Substitutions in a minibinder against a class I SAM-dependent methyltransferase

The target is a bacterial class I SAM-dependent methyltransferase.

Target sequence: MHRGPRGTRVTQAVFGPEYAAAYDELYRDKDYSAEVELIERVFETYAQGPVRRVLDLGSGTGGHAAPLAEHGFDLLGVDRSLDMVHLAVQRGSPARFQVGDIGSLNLGQTFDAALMMFAVLGYQTGNVDVQAALATARRHLRPSGLLVGDVWYGPAVLAQRPAERIKVVETSGRQLIRVASSELDTRRDLCLVRYHLWRIEDGRVSAEAREQHPMRYFFAPELELLLSSEGFELIRLGAFPALEDEPSEATWNVAFVARAADFASPSGSGLNRAERG

Starting binder sequence: MSFADLTRDELRAFLRGALAGPRSDLPVDIRTSSSSSDDDSDSPYRAVEITLSPGGRVSDDDWERARSDGDDEEREEFREILQAILDALDES

Predicted starting complex, target first:
Amino acid sequence: MHRGPRGTRVTQAVFGPEYAAAYDELYRDKDYSAEVELIERVFETYAQGPVRRVLDLGSGTGGHAAPLAEHGFDLLGVDRSLDMVHLAVQRGSPARFQVGDIGSLNLGQTFDAALMMFAVLGYQTGNVDVQAALATARRHLRPSGLLVGDVWYGPAVLAQRPAERIKVVETSGRQLIRVASSELDTRRDLCLVRYHLWRIEDGRVSAEAREQHPMRYFFAPELELLLSSEGFELIRLGAFPALEDEPSEATWNVAFVARAADFASPSGSGLNRAERG
Amino acid sequence: MSFADLTRDELRAFLRGALAGPRSDLPVDIRTSSSSSDDDSDSPYRAVEITLSPGGRVSDDDWERARSDGDDEEREEFREILQAILDALDES
Repeated sequence: MHRGPRGTRVTQAVFGPEYAAAYDELYRDKDYSAEVELIERVFETYAQGPVRRVLDLGSGTGGHAAPLAEHGFDLLGVDRSLDMVHLAVQRGSPARFQVGDIGSLNLGQTFDAALMMFAVLGYQTGNVDVQAALATARRHLRPSGLLVGDVWYGPAVLAQRPAERIKVVETSGRQLIRVASSELDTRRDLCLVRYHLWRIEDGRVSAEAREQHPMRYFFAPELELLLSSEGFELIRLGAFPALEDEPSEATWNVAFVARAADFASPSGSGLNRAERG
Repeated sequence: MSFADLTRDELRAFLRGALAGPRSDLPVDIRTSSSSSDDDSDSPYRAVEITLSPGGRVSDDDWERARSDGDDEEREEFREILQAILDALDES
């Protein structure tokens, strides 16, 4: 969920009530198991020290956080959408969820890892917003903690171009229709996705909604620069969810792994300053 | 024209075209998926995604294969889903 200026209940042009209510049905065929396995493999491969406490930034309905909590991690999910948080809590998993804005959140605590899964960072369309979200992640990570996420990969978006799509989902005799179209704004590196949603119950249209999801796509040097500017070192960029594969013009989604750097002064006065606490 | 700007009548016309079979001048890529992996048989999941590729074309052979790639039951499920949508759009 995204809001306008903090503190106002803005009609979310992104994930409004009808879309939020339909979210799990629309993505029931998404392979969350493969993505959870990727996250755990990243922890095993790249973490320095044990990973127990995990912060899921932009947690939605808990598709990643809930299974991770079932696997024994101490999960806190944060999403700005009250509707999404309510749905996440209704799963009944050991994960905890709360409302919060990833552009400004301050929990006063740190975690071993943070997640920005399902292109959460791409919803931050301007550099200032991207940097604010990364600063939030950095603030909540211990030294050498991991940030794991995925983004849309600019070379693939430009080479393939977004397609017009109609997705129809049927569950228990009910149907959802999501019509999607997109335009590229290549000066801002945005894919402007427009959705038209129809819900059908008892043979009748019971709800209708329109949304626009501006999605920022990223180029690897740009992403590395943005991460560096907020205290991260980019460790790995690979295909999503097959992280071992190199990104290409065929790879619409890429996974990134970043490590919270020790704070160093601009003139290189030493990497050990953070160790004094 | 973008799909998200389609009126109800235009969406109906497009879906009827997709049901009618191959259109050599309409690049359409159709995919189906289904799930019944939980213990609750009351919640089967079926999804159809129709994609229009910019600048692409679907040949008559490709369209024929898409309709016949599965067995007769898969083809009927695809048609049933699209027909149910058309019926609902007509009812409103």

Every structure and outcome here is predicted, with nothing measured experimentally.

1. P44A+Y45V ranks about level with the starting binder, which remains the reference, the design to beat. In a binder loop, Y45 hydrogen-bonds to the backbone of target E25 and lies against target R28, D29 and V169. The smaller valine has no hydroxyl and keeps only the R28 contact, while binder position 44 grazes the target either way. The tyrosine's wider reach seems dispensable here.

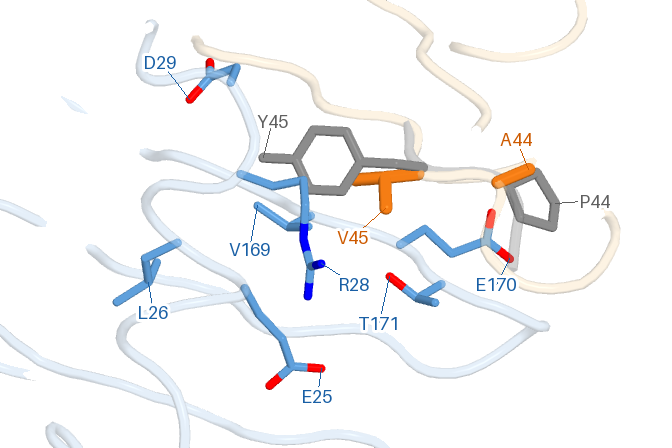
P44A+Y45V near target E25, R28, D29 and V169, with old side chains gray, new ones orange and target residues blue. Only one of the repeated predictions is pictured each time, with dashes for its possible hydrogen bonds; only those that persist from model to model count as bonds in the text.

2. S43K+A84R ranks better and becomes the reference. In the binder's third helix, A84 only brushes target Q175, whereas the long, positive arginine forms a salt bridge with target E170. At binder loop position 43, a backbone hydrogen bond to target R28 is lost. The new charge pair is a plausible source of the gain, though neither substitution is tested alone.

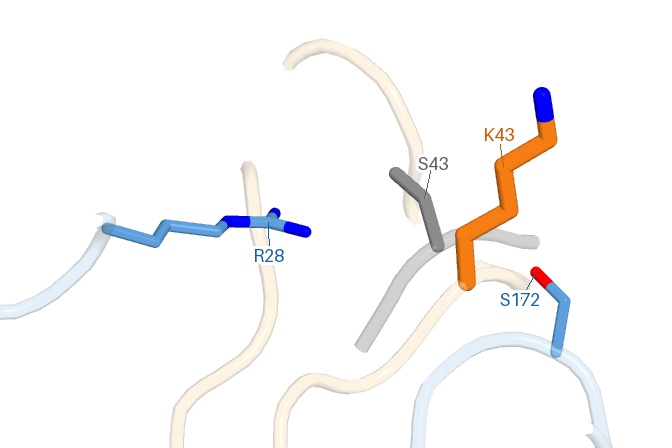
S43K beside target R28 and S172.

3. L6M+L11M leaves the ranking essentially unchanged, so the reference stays. Binder loop residue L6 rests on target V179, and L11, in the first helix, on target I177 and W198. M6 makes only glancing contacts, while M11 keeps W198. Nearby, binder S2 and F3 gain hydrogen bonds to target R194 and S181, respectively, which may offset the lost packing.

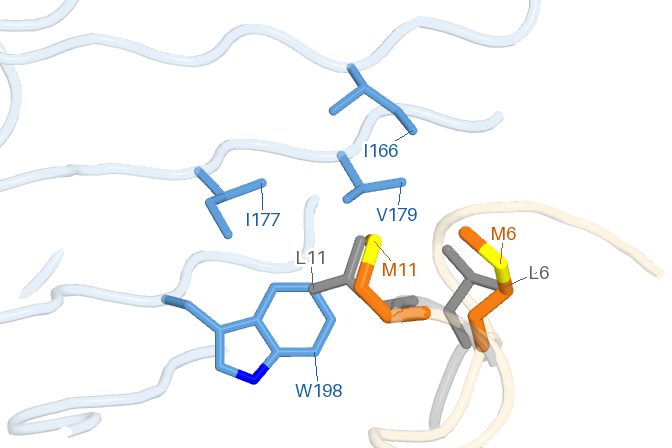
L6M+L11M among target I166, I177, V179 and W198.

4. A47D+I81Y is less likely to bind, by the model, and is dropped. In the reference, A47 in the binder's second strand skims target K167, V168 and V169, and I81 in the third helix leans on target E170. The variant cannot be placed reliably, so there are no new contacts to read. A charge beside the target's valines or a bulky ring on the helix could be responsible.

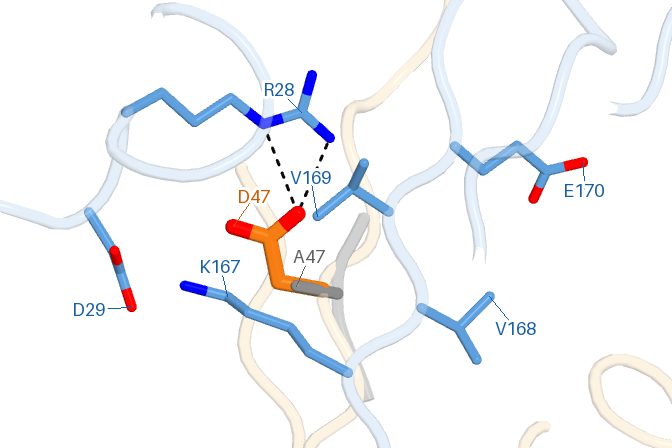
A47D near target K167, V168 and V169.

5. L11N+Y45L ranks worse, and the reference holds. Again the prediction yields no dependable arrangement of the complex. Since binder position 45 tolerates valine in step 1 and position 11 tolerates methionine in step 3, suspicion falls on the polar asparagine, a poor chemical match for hydrophobic target I177 and W198. The paired change cannot prove this.

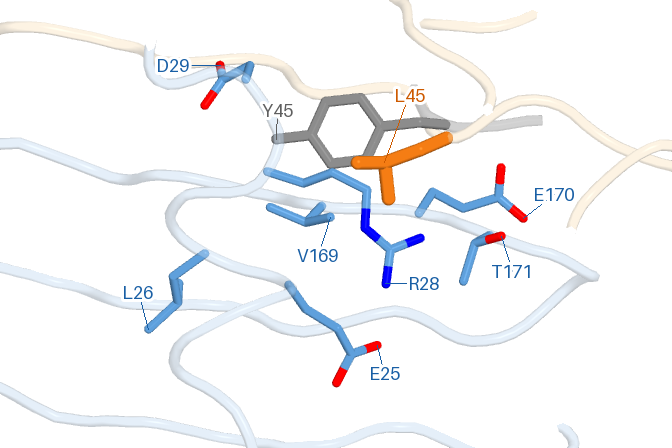
Y45L near target E25, R28, D29 and V169.

6. K43M+V48N ranks on a par with the reference and is not kept. Binder loop position 43 stays at the fringe of target R28. In the binder's second strand, N48 preserves the hydrogen bond that V48 makes with target V168. That bond joins the two backbones, which may explain why a different side chain is tolerated.

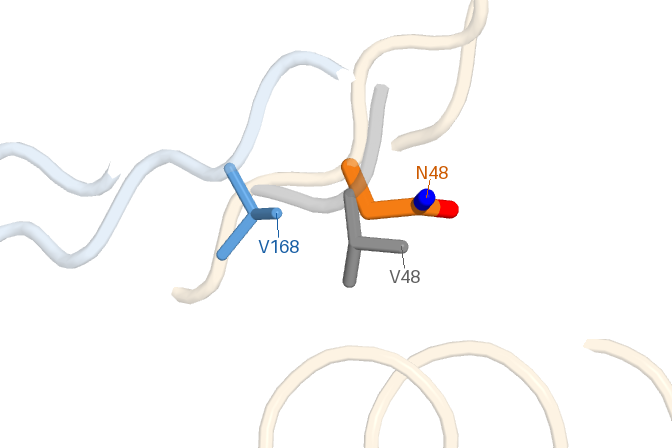
V48N opposite target V168.

7. With A4N+L52V, the ranking hardly moves and the reference is retained. Binder loop position 4 has only marginal contact as either residue. In the second strand, V52 keeps the main-chain hydrogen bond of L52 to target E164, so the strand pairing survives. Binder R31 also comes close to the like-charged target R165, with no evident net cost.

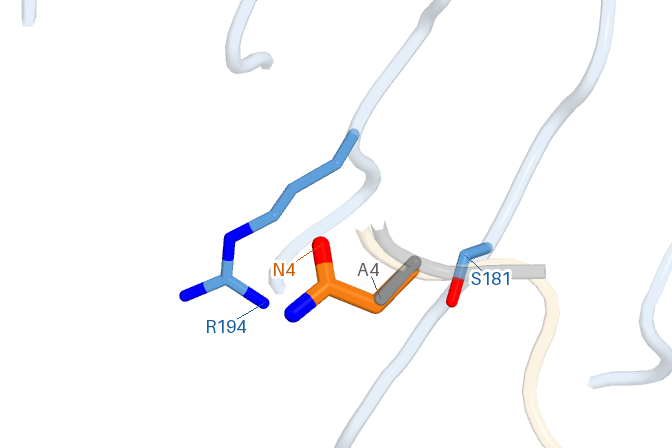
A4N beside target S181 and R194.

8. L6F+R8M is about as likely to bind as the reference, by the model, and is set aside. In the binder's opening loop, F6 gives up leucine's contact with target V179. In the first helix, R8 lies against target V205, whereas M8 meets target W198. Binder A4 also settles against target S181 and R194, so the step looks like an even trade of contacts.

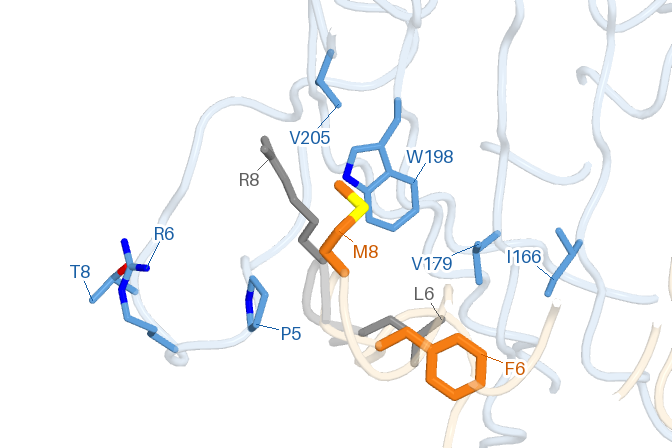
L6F+R8M near target I166, V179, W198 and V205.

9. D62F ranks far better and is carried forward as the reference. This lone substitution replaces a negative charge with an aromatic ring in the binder's second helix. Neither residue touches the target consistently, so the contacts do not explain the gain. An effect on the binder's own fold is possible, but is conjecture.

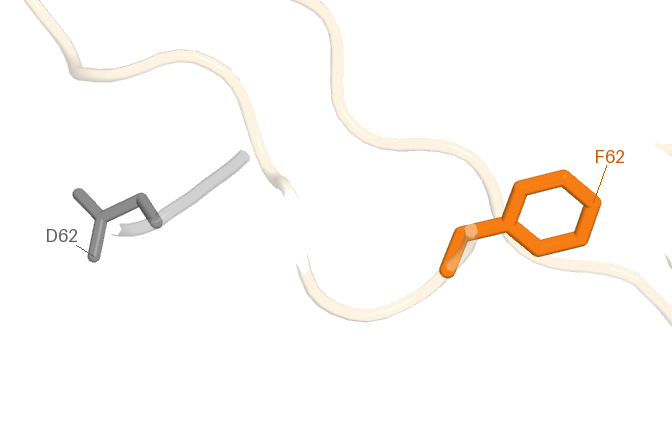
D62F, with the old binder laid onto the new pose and no target residue near enough to draw.

10. D38Y+I81Y ranks far worse and is discarded. Binder loop residue D38 has no lasting contact in this reference, and Y38 merely grazes target R28. In the third helix, Y81 trades isoleucine's contact with target E170 for packing against target V168 and a hydrogen bond to its backbone. I81Y also appears in the setback of step 4, suggesting that tyrosine fits poorly here despite the new bond, although it is never tested alone.

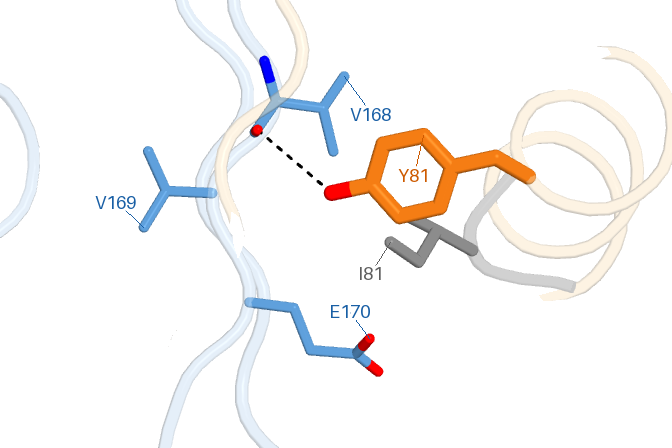
I81Y beside target V168, V169 and E170.

11. F3I+E91A makes the design less likely to bind, by the model, so the reference stands. In the binder's opening loop, I3 touches target E164, R165, I166 and V179 just as F3 does, and adds a backbone hydrogen bond to target S181. Near the binder's other end, A91 loses glutamate's faint contact with target R204. The contacts give no clear cause, though the ring may fill its site better, or the glutamate may offer some charge attraction.

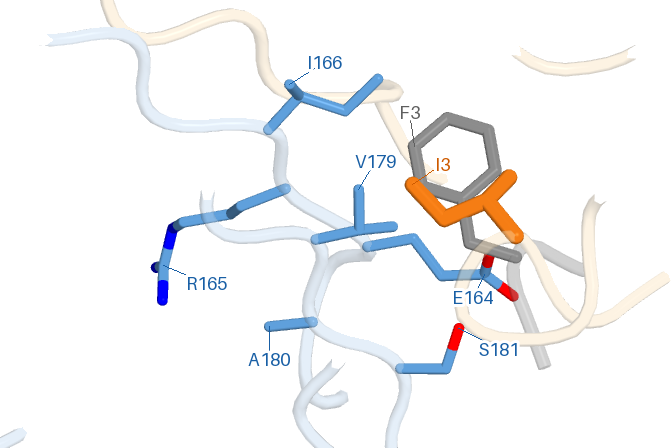
F3I among target E164, R165, I166, V179 and S181.

12. V48S+A88R ranks far worse and is not adopted. Binder S48 keeps the backbone pairing with target V168, as asparagine does in step 6. In the third helix, A88 sits against target I200 and G203, while the much longer R88 keeps I200, loses G203 and hydrogen-bonds to target Q175. Elsewhere, binder F3, L11 and F14 lose their packing with target R165, I177 and I166, respectively. The arginine may be shifting the binder off this largely hydrophobic surface, though serine could contribute.

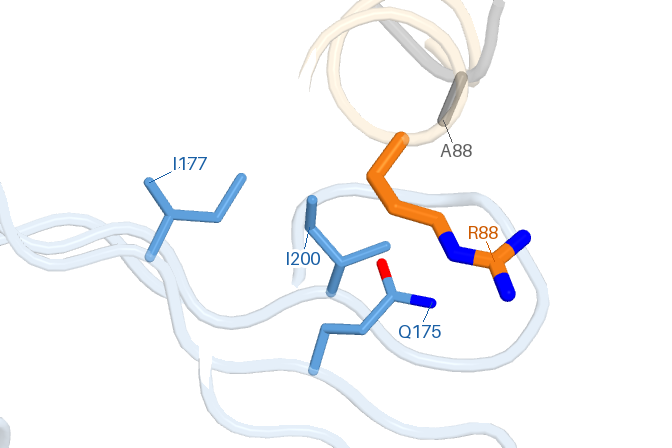
A88R near target Q175, I177 and I200, with the old binder laid onto the new pose.

13. R12A+I85A is more likely to bind, by the model, and takes over as the reference. Position 12, in the binder's first helix, has no persistent target contact before or after. In the third helix, I85 touches target V168, Q175, I177 and I200, whereas A85 makes a backbone hydrogen bond to Q175. Binder I81 gains such a bond too, and binder L82 and L11 now reach target V168 and V179, respectively. A smaller side chain may let the helix seat better, but R12A could share the credit.

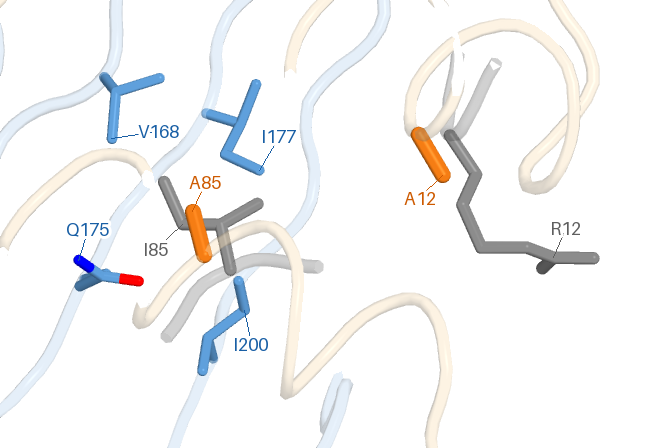
R12A+I85A with target V168, Q175, I177 and I200.

14. S2N+S59D makes no appreciable difference to the ranking, and the reference is unchanged. Binder S2 hydrogen-bonds to target E164, which N2 only brushes, and binder position 59 has no stable contact in either form. Both lie in loops, and the lost bond appears to matter little.

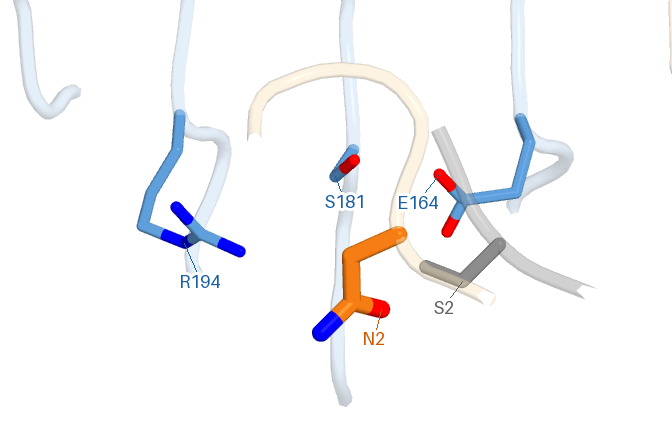
S2N near target E164, S181 and R194.

The best design is the reference from step 13. It carries R12A+S43K+D62F+A84R+I85A, ranks far better than the start and has a confidently predicted interface.

Final binder sequence: MSFADLTRDELAAFLRGALAGPRSDLPVDIRTSSSSSDDDSDKPYRAVEITLSPGGRVSDDFWERARSDGDDEEREEFREILQRALDALDES

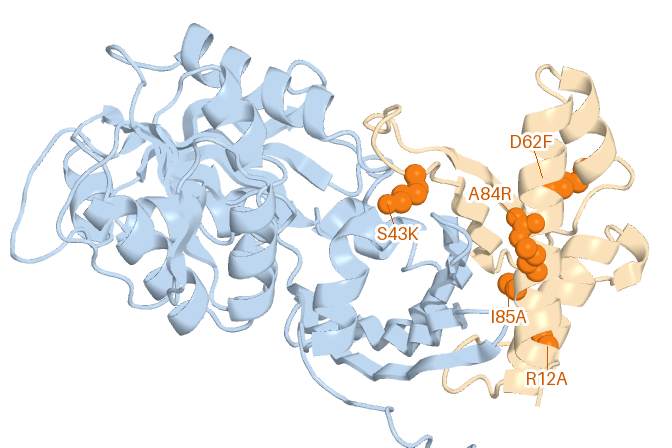
The whole final complex, with the target pale blue, the binder pale orange and side chains that differ from the start as orange spheres.

The predictions favor a binder that pairs a strand with the target's: binder R46, V48, I50 and L52 bond backbone to backbone with target E170, V168, I166 and E164. Side chains there have some freedom, with asparagine tolerated at 48 and valine at 52. Complementary charges flank this pairing, binder E49 meeting target R165 and binder R84 meeting target E170.

Beside the strand, the favored design covers target I166, I177, V179 and W198 with hydrophobic binder residues F3, L11, F14 and L89. Its third helix keeps isoleucine at 81 and small alanines at 85 and 88. Phenylalanine at binder position 62 is strongly favored over aspartate, for reasons the interface does not reveal.

The predictions argue against tyrosine at binder position 81, arginine at 88 and a polar residue at 11, and more tentatively against aspartate at 47 and isoleucine at 3, all judged from paired substitutions. Extra hydrogen bonds appear in both better and worse designs, so the predictions seem to favor them only where the side chains also fit the surface.